Editing a minibinder against an MPN domain-containing protein

The target is an MPN domain-containing protein from an Acidobacteriota bacterium, possibly just one domain of it: MLPRYGARPVEQFGTVLLDTKHRVLKTAILSVGTRDASLVHPREAFREAAGGGAAAVVLFHNHHSGDSTPSAEDLMLTARLVEAGRVMGIDVVDHLVLADARYCSFKEMGRL

The starting design is a minibinder of 63 residues: MSSESYKEAVKDFLRALREALGSSSAGRRILLRVARYMRSLVPPEAYEEYEEALREVLEEERQ

The two are predicted to dock like this:
């Protein structure tokens, strides 16, 4: 493929680490390559948060499709991460799905 | 956390968000909307440092 270009976006899954007062401590990015971000495992999602002493996180990832509507897989992932966070004592405050020209908040949709 | 360390953490978040959204005008608009949503989650006493971090990241785009 020549040239390879340029703007083939890579799906990224990110966690914004928050302290007990919800101040931003750090942002951890997991590059998922071309795979679906819904395949992220809790051990990957919480790696930095657990090691860094976060009290809470905000999750985010982008959709290449331009549609910010959470998929069924996004819903299942979010539920798994919320439950894992509950066990670890790390609150999942929200999950933001990013796309061209829009974003969707799970909390605003009533799904968190 | 020191004021300077907090500001750098916010700037790193905003840069990561910019990477995820890309450099288009649509992506920049979403960056601002998400950044303002995230500000609503932080405590009021941190607003000044948050806004300063946002201004500084936006200045990076004009260079």
């Amino acid at each position: 493929m020549l040239p390879r270009y340029g703007a083939r976006p890579v799906e990224q899954f990110g966690t914004v680490l928050l302290d007990t007062k919800h101040r931003v401590l750090k942002t951890a990015i997991l590059s998922v390559g071309t795979r679906d971000a819904s395949l992220v495992h809790p051990r990957e999602a919480f790696r930095e948060a657990a090691g860094g002493g976060a009290a809470a996180v905000v999750l985010f990832h982008n959709h290449h499709s331009g549609d910010s509507t959470p998929s069924a897989e996004d819903l299942m992932l979010t539920a798994r991460l919320v439950e894992a966070g509950r066990v670890m004592g790390i609150d999942v405050v929200d999950h933001l799905v990013l796309a061209d020209a829009r974003y969707c908040s799970f909390k605003e949709m009533g799904r968190l | 956390m020191s004021s300077e360390s907090y500001k750098e953490a916010v700037k790193d978040f905003l840069r990561a968000l910019r990477e995820a959204l890309g450099s288009s005008s649509a992506g920049r608009r979403i960056l601002l909307r998400v950044a303002r949503y995230m500000r609503s989650l932080v405590p009021p006493e941190a607003y000044e440092e948050y806004e300063e971090a946002l201004r500084e990241v936006l200045e990076e785009e004009r260079q």

The site is built largely from strands, which present the target's hydrophobic V16, V58, F60, L96 and L98, with loops around its V24, D94 and A101. The binder lays its first two helices across this surface. Every structure and binding effect described here comes from computation, not measurement. Each mutant is compared with the parent sequence, the best design so far, and its edits carry forward only if it improves on that design.

1. Binder V10, in helix 1, rests against target V24. What does the slightly larger side chain of V10I do?

Prediction: The stability of the complex is essentially unchanged. I10 still meets target V24, so there seems to be room for an extra methyl group but no reward for it.

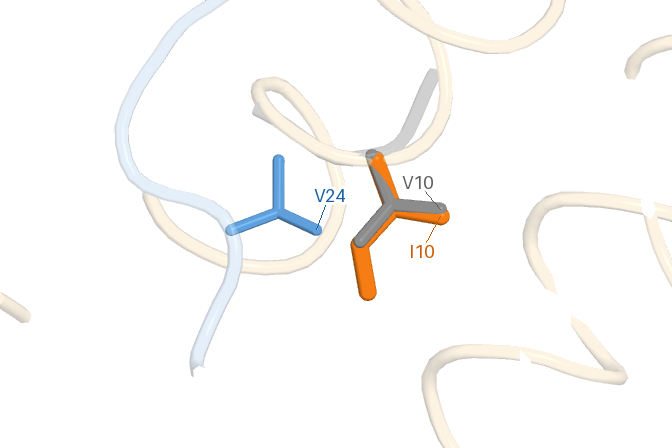
V10I beside target V24, with the old side chain in gray, the new one in orange and the target in blue. In every panel, a dashed line is a polar contact in that particular model; the discussion ignores those that don't recur across predictions.

2. Further along helix 1, binder A16 touches target I29. What follows when A16G removes its methyl group?

Prediction: The edit destabilizes the complex. G16 only grazes target T27, and binder A9 and V10 lose contact with target V24. Glycine may both remove packing and loosen the helix.

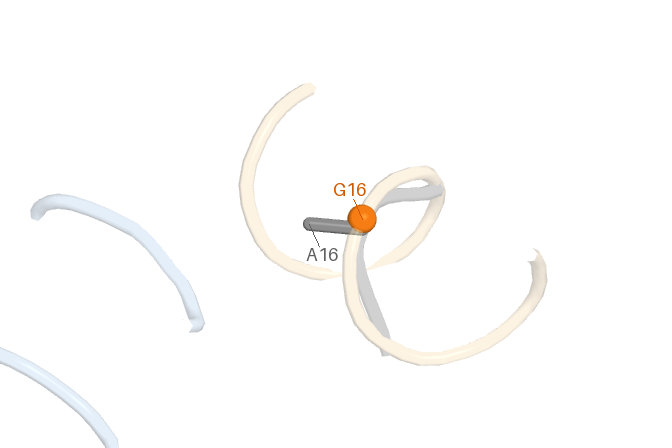
A16G, with the old binder laid onto the new pose and no target residue near enough to draw.

3. Binder F13, also in helix 1, lies against target V16. How does F13K fare?

Prediction: The complex is greatly destabilized, and the mutant cannot be placed reliably on the target. Putting a charge where a ring covered hydrophobic surface is the likely cause.

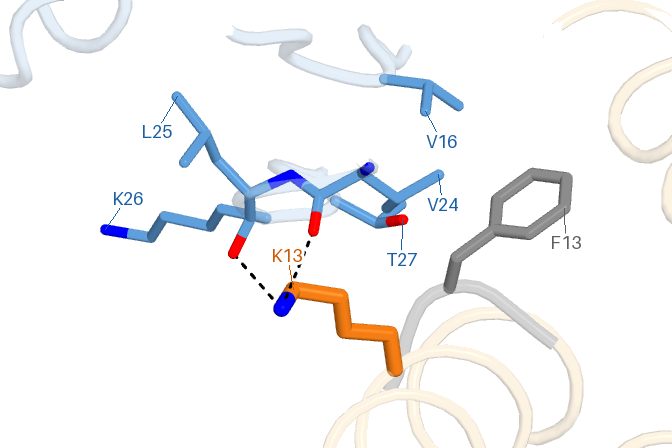
F13K with target V16, V24, L25, K26 and T27.

4. In binder helix 2, M38 touches target V16 and V58, L41 touches target V93, and R29 has no lasting partner. E19 in helix 1 grazes target Q12. What do E19S, R29Y, M38I and L41N do together?

Prediction: They destabilize the complex. I38 keeps target V58 but loses V16, and N41 only brushes target K21 and H22. Thinner hydrophobic packing is a plausible reason, though no single edit can be blamed.

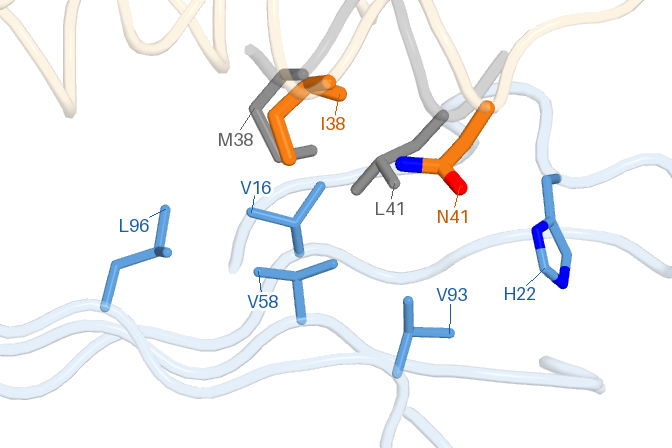
M38I and L41N with target V16, H22, V58, V93 and L96.

5. Binder A20, late in helix 1, lightly touches target Q12, F60, N62 and L98. Does A20G make a difference?

Prediction: The complex loses stability. G20 retains only a faint contact with target N62, suggesting that the methyl group fills a small space, supports the helix, or both.

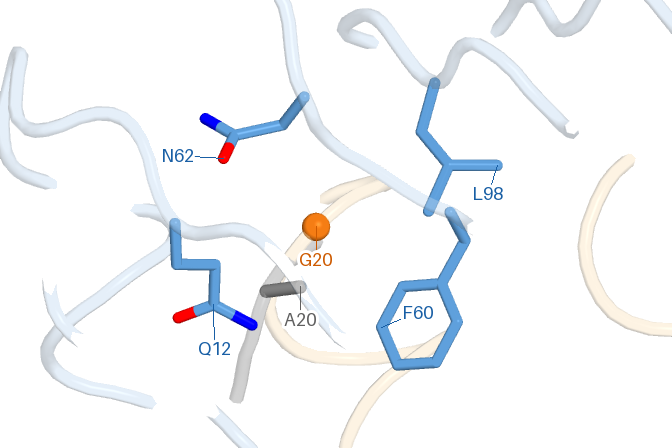
A20G with target Q12, F60, N62 and L98.

6. Binder R29 makes no consistent contact with the target. What does R29Y do alone?

Prediction: It neither stabilizes nor destabilizes the complex appreciably. Y29 finds no partner either, which points to the other edits as the source of the loss in mutant 4.

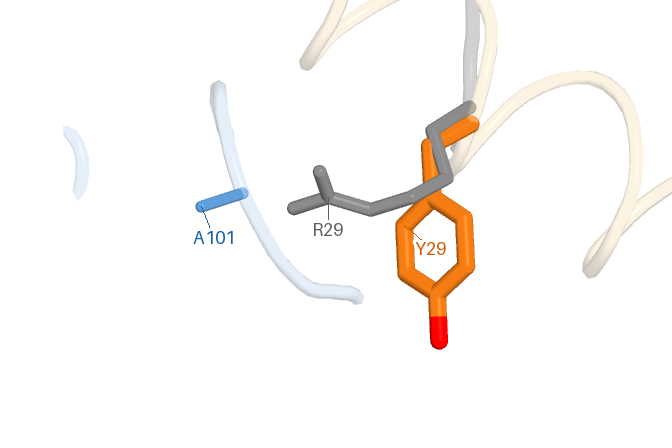
R29Y with target A101.

7. Along binder helix 1, A9 touches target V24 and L25, V10 touches target V24, F13 meets target V16, and A20 grazes the patch around target F60. What comes of combining A9I, V10F, F13N and A20K?

Prediction: The combination strongly destabilizes the complex, leaving no dependable binding arrangement. Added bulk and polarity probably disrupt this face, but the edits cannot be separated here.

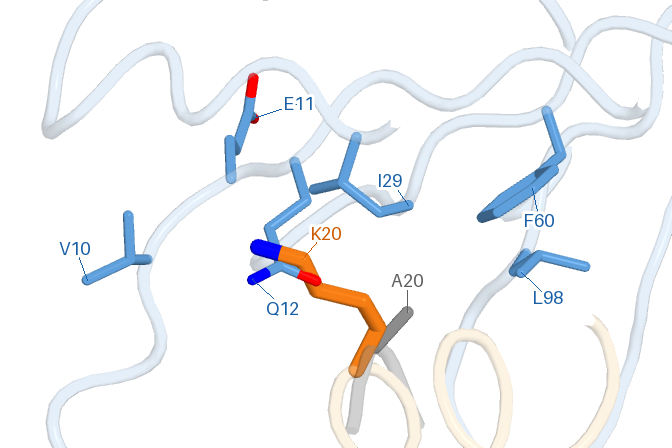
A20K, with the mutant laid onto the earlier design's pose, among target V10, E11, Q12, I29, F60 and L98.

8. Binder I30, in helix 2, contacts target A101, R102 and Y103. Binder A9, E19 and L41 lie by target V24, Q12 and V93, respectively. What about A9G, E19V, I30Q and L41M?

Prediction: Stability stays about level. The G9 backbone hydrogen-bonds to target T27, V19 has no steady partner, Q30 keeps target A101 and R102, and M41 moves to target V58. Gains and losses may cancel.

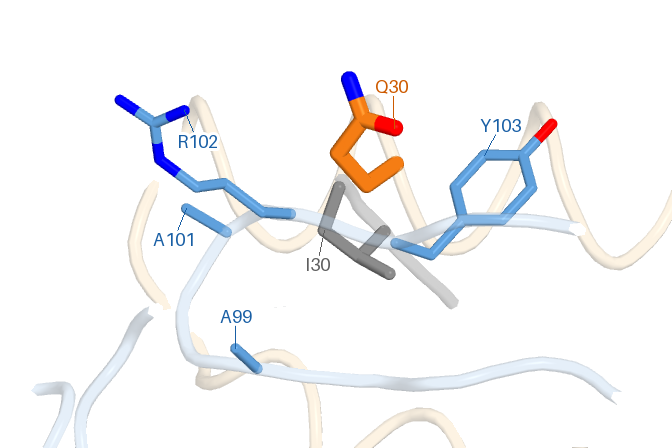
I30Q with target A99, A101, R102 and Y103.

9. Return to binder V10, against target V24. What if V10T swaps one methyl group for a hydroxyl?

Prediction: The edit stabilizes the complex and enters the parent sequence. T10 only skims target V24, but binder Y6 now hydrogen-bonds to target D19, F13 reaches target F60, and the L41 backbone hydrogen-bonds to target H22. A compact, more polar residue may let the binder settle differently.

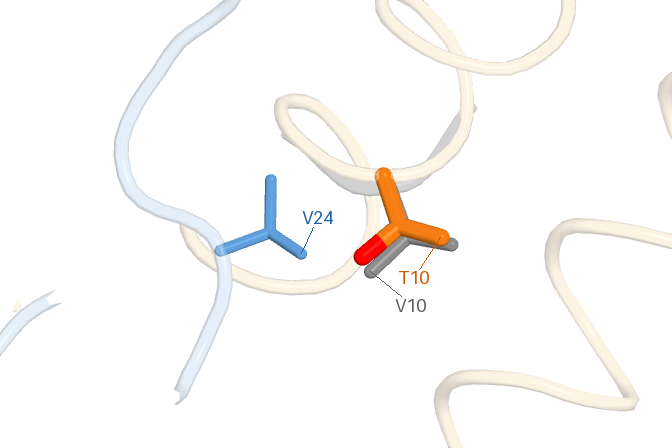
V10T with target V24.

10. Binder F13 now touches target V16 and F60, and its helix neighbour L17 touches target L98. Y37 in helix 2 hydrogen-bonds to target D94 and rests on target L96, while A46 in helix 3 meets target R23. How do F13Y, L17F, Y37F and A46Y fare?

Prediction: The complex is far less stable. Y13 loses target F60, and F37 cannot make the bond to target D94. F17 spreads over more hydrophobic surface and Y46 hydrogen-bonds to target R23, but these gains apparently fail to compensate.

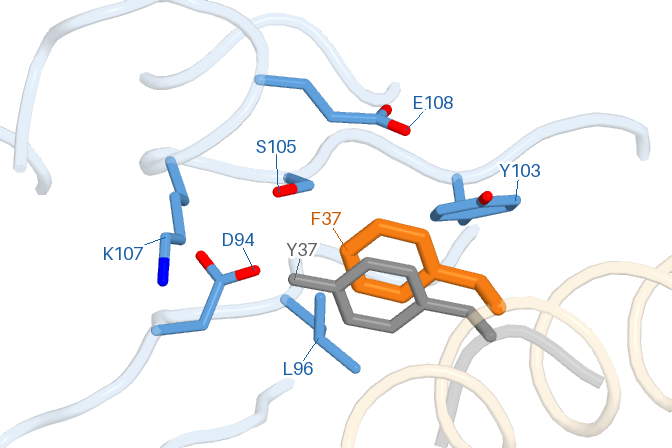
Y37F with target D94, L96, Y103, S105, K107 and E108.

11. Binder I30 leans on target A101 and R102. What happens when I30G removes the side chain?

Prediction: The complex gains stability, so I30G joins the parent sequence. G30 scarcely touches target D100 and A101, but the binder's A26 backbone and R33 side chain now hydrogen-bond to the backbone of target A101. Losing bulk probably lets helix 2 approach this loop.

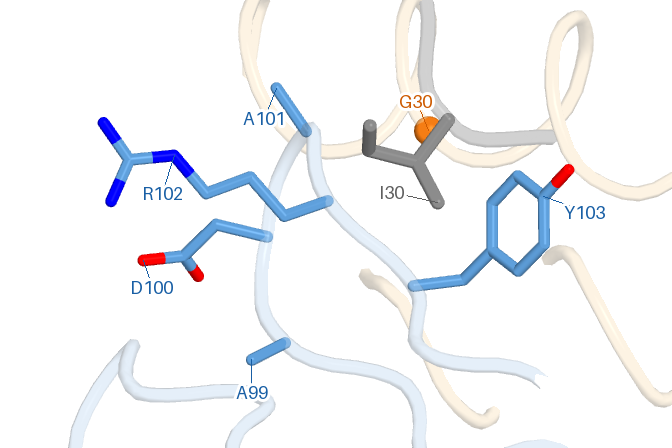
I30G with target A99, D100, A101, R102 and Y103.

12. Binder A9 sits against target V24 and L25. What does the long, charged side chain of A9R bring?

Prediction: It sharply destabilizes the complex. R9 keeps those neighbours and hydrogen-bonds to the target V24 backbone, yet binder Y6, F13 and M38 lose target D19, F60 and V16, respectively. Accommodating arginine may shift the whole binder.

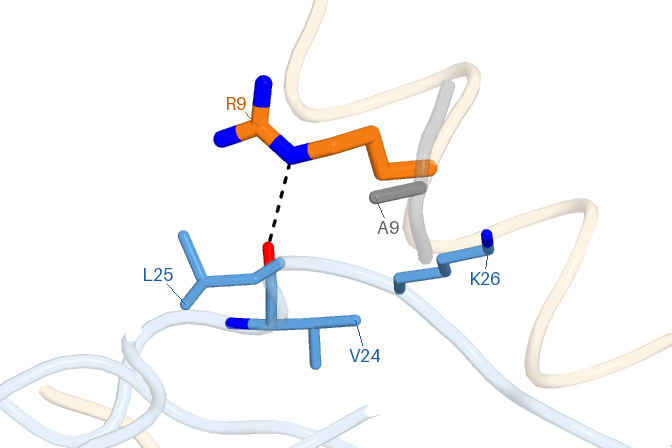
A9R with target V24, L25 and K26.

13. Binder Y47, in helix 3, has no regular target partner. Does Y47H matter?

Prediction: The complex is about as stable as before, and H47 also stays off the target. Binder Y6 gains a hydrogen bond to target R23 while binder E49 loses its salt bridge to that residue, perhaps an even trade.

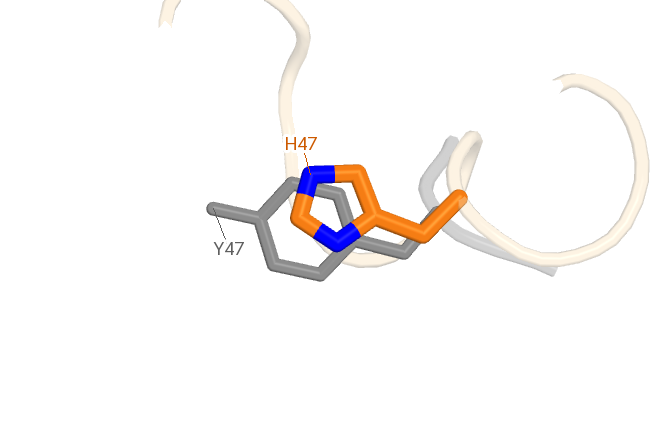
Y47H, with no target residue near enough to draw.

14. Binder V34, in helix 2, nestles against target L98 and Y103. What is the effect of V34F?

Prediction: A large destabilization of the complex follows. F34 reaches target F60, L96 and L98, but binder F13 loses target F60 and binder Y37 loses target S105. The ring seems to compete for space already in use.

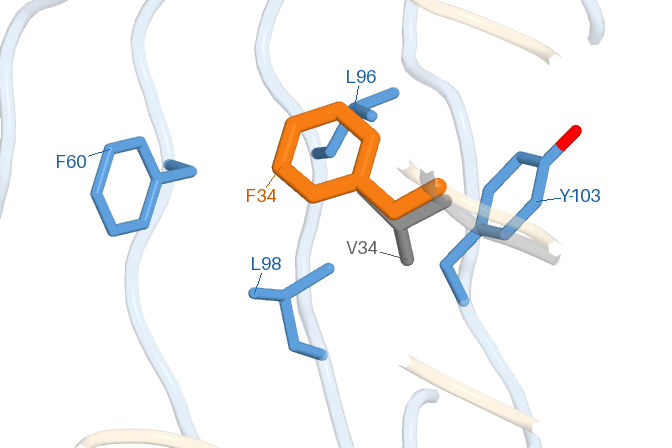
V34F with target F60, L96, L98 and Y103.

15. Binder A9 still touches target V24 and L25. What does A9G do by itself?

Prediction: Stability hardly changes. The backbones of binder G9 and F13 hydrogen-bond to target T27, a gain that glycine's flexibility may offset.

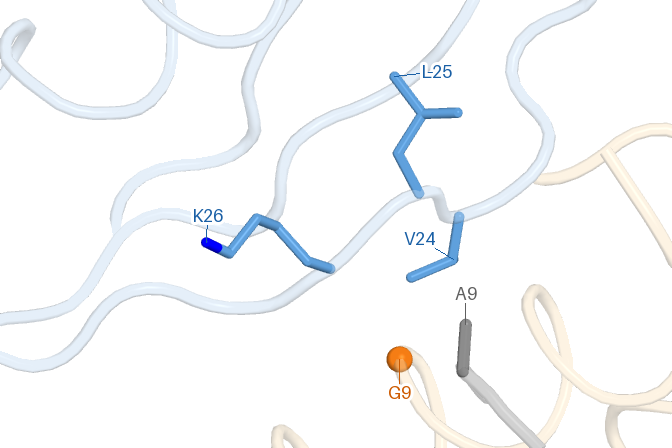
A9G with target V24, L25 and K26.

16. Binder E19 just brushes target Q12. What if E19M removes its charge?

Prediction: The complex is largely unaffected. M19 makes no sustained contact, so this position probably lies too far out to contribute much.

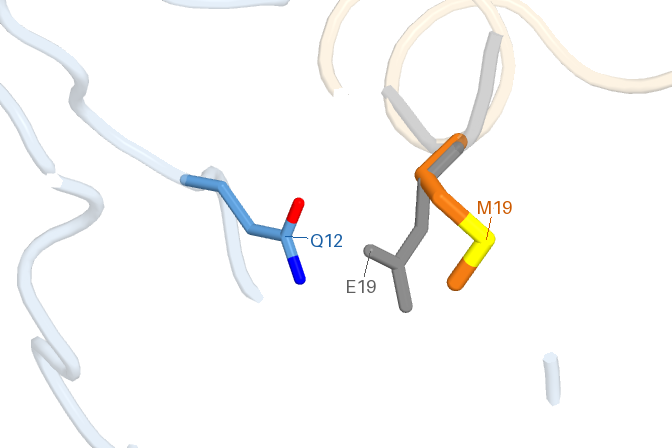
E19M with target Q12.

17. Binder F13 contacts target V16 and F60. How does F13Y fare alone?

Prediction: The added hydroxyl destabilizes the complex. Y13 keeps target V16 but loses F60. As with lysine, a polar group appears ill suited to this hydrophobic spot, although the penalty is smaller with the ring retained.

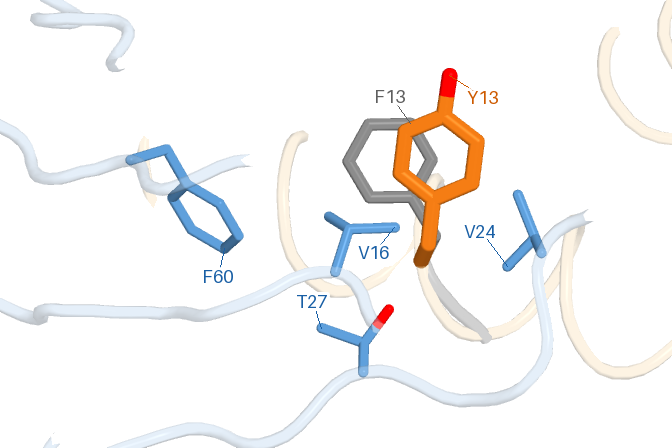
F13Y with target V16, V24, T27 and F60.

18. In binder helix 1, Y6 hydrogen-bonds to target D19 and touches target R23, E19 grazes target Q12, and L21 meets target L98 and D100. A26 in helix 2 shares a backbone hydrogen bond with target A101. What do Y6R, E19R, L21F and A26S do?

Prediction: Together they stabilize the complex, and all four enter the parent sequence. F21 covers target L98, D100, A101 and R102, and the binder's A9 backbone bonds to target T27. R19 still only grazes target Q12, the hydrogen bonds at positions 6 and 26 disappear, and R6 sits near the like charge of target R23. The ring's broader packing may outweigh these costs, but no mutant isolates it.

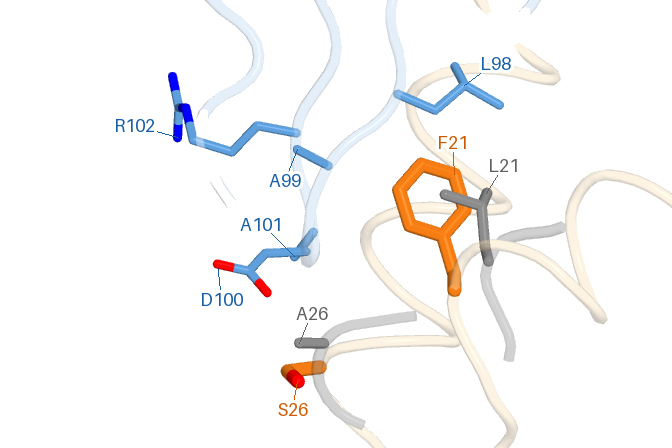
L21F and A26S with target L98, A99, D100, A101 and R102.

19. Binder T10 only skims target V24. What does a ring do here, in T10F?

Prediction: The edit greatly destabilizes the complex. F10 also makes little contact with target V24, while binder Y50 gains packing and a hydrogen bond there. The contacts do not explain the loss.

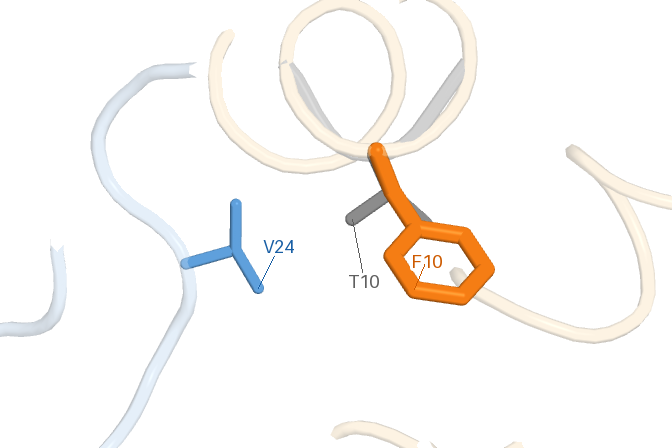
T10F with target V24.

The best design carries Y6R, V10T, E19R, L21F, A26S and I30G. It is predicted to form a far more stable complex than the starting design, with a confidently modelled interface.

Its sequence is: MSSESRKEATKDFLRALRRAFGSSSSGRRGLLRVARYMRSLVPPEAYEEYEEALREVLEEERQ

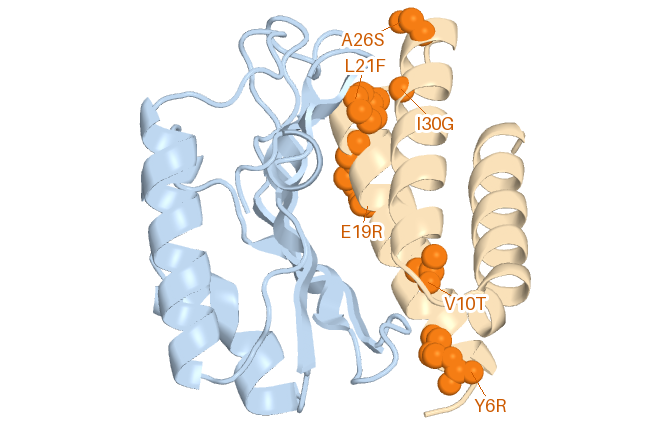
The final complex, with the target in pale blue, the binder in pale orange and side chains that differ from the start as orange spheres.

What, then, does this target want? The predictions favor a hydrophobic centre, with binder F13 on target V16, T27 and F60, and a compact V34 on target L98 and Y103. They also favor keeping binder M38 on target V16 and V58, L41 on target V93, and Y37 hydrogen-bonded to target D94 and S105, though these three are edited only in combinations.

Around that centre, the predictions favor small binder side chains: alanine or glycine at 9, threonine at 10, alanine over glycine at 16 and 20, and glycine at 30, beside the target's A101 loop. Phenylalanine at 21 covers the same loop as part of a favorable group, while positions 19, 29 and 47 tolerate the single edits tried. The predictions disfavor charge or a hydroxyl at 13, arginine at 9, and phenylalanine at 10 or 34, even where the larger residue makes new contacts of its own.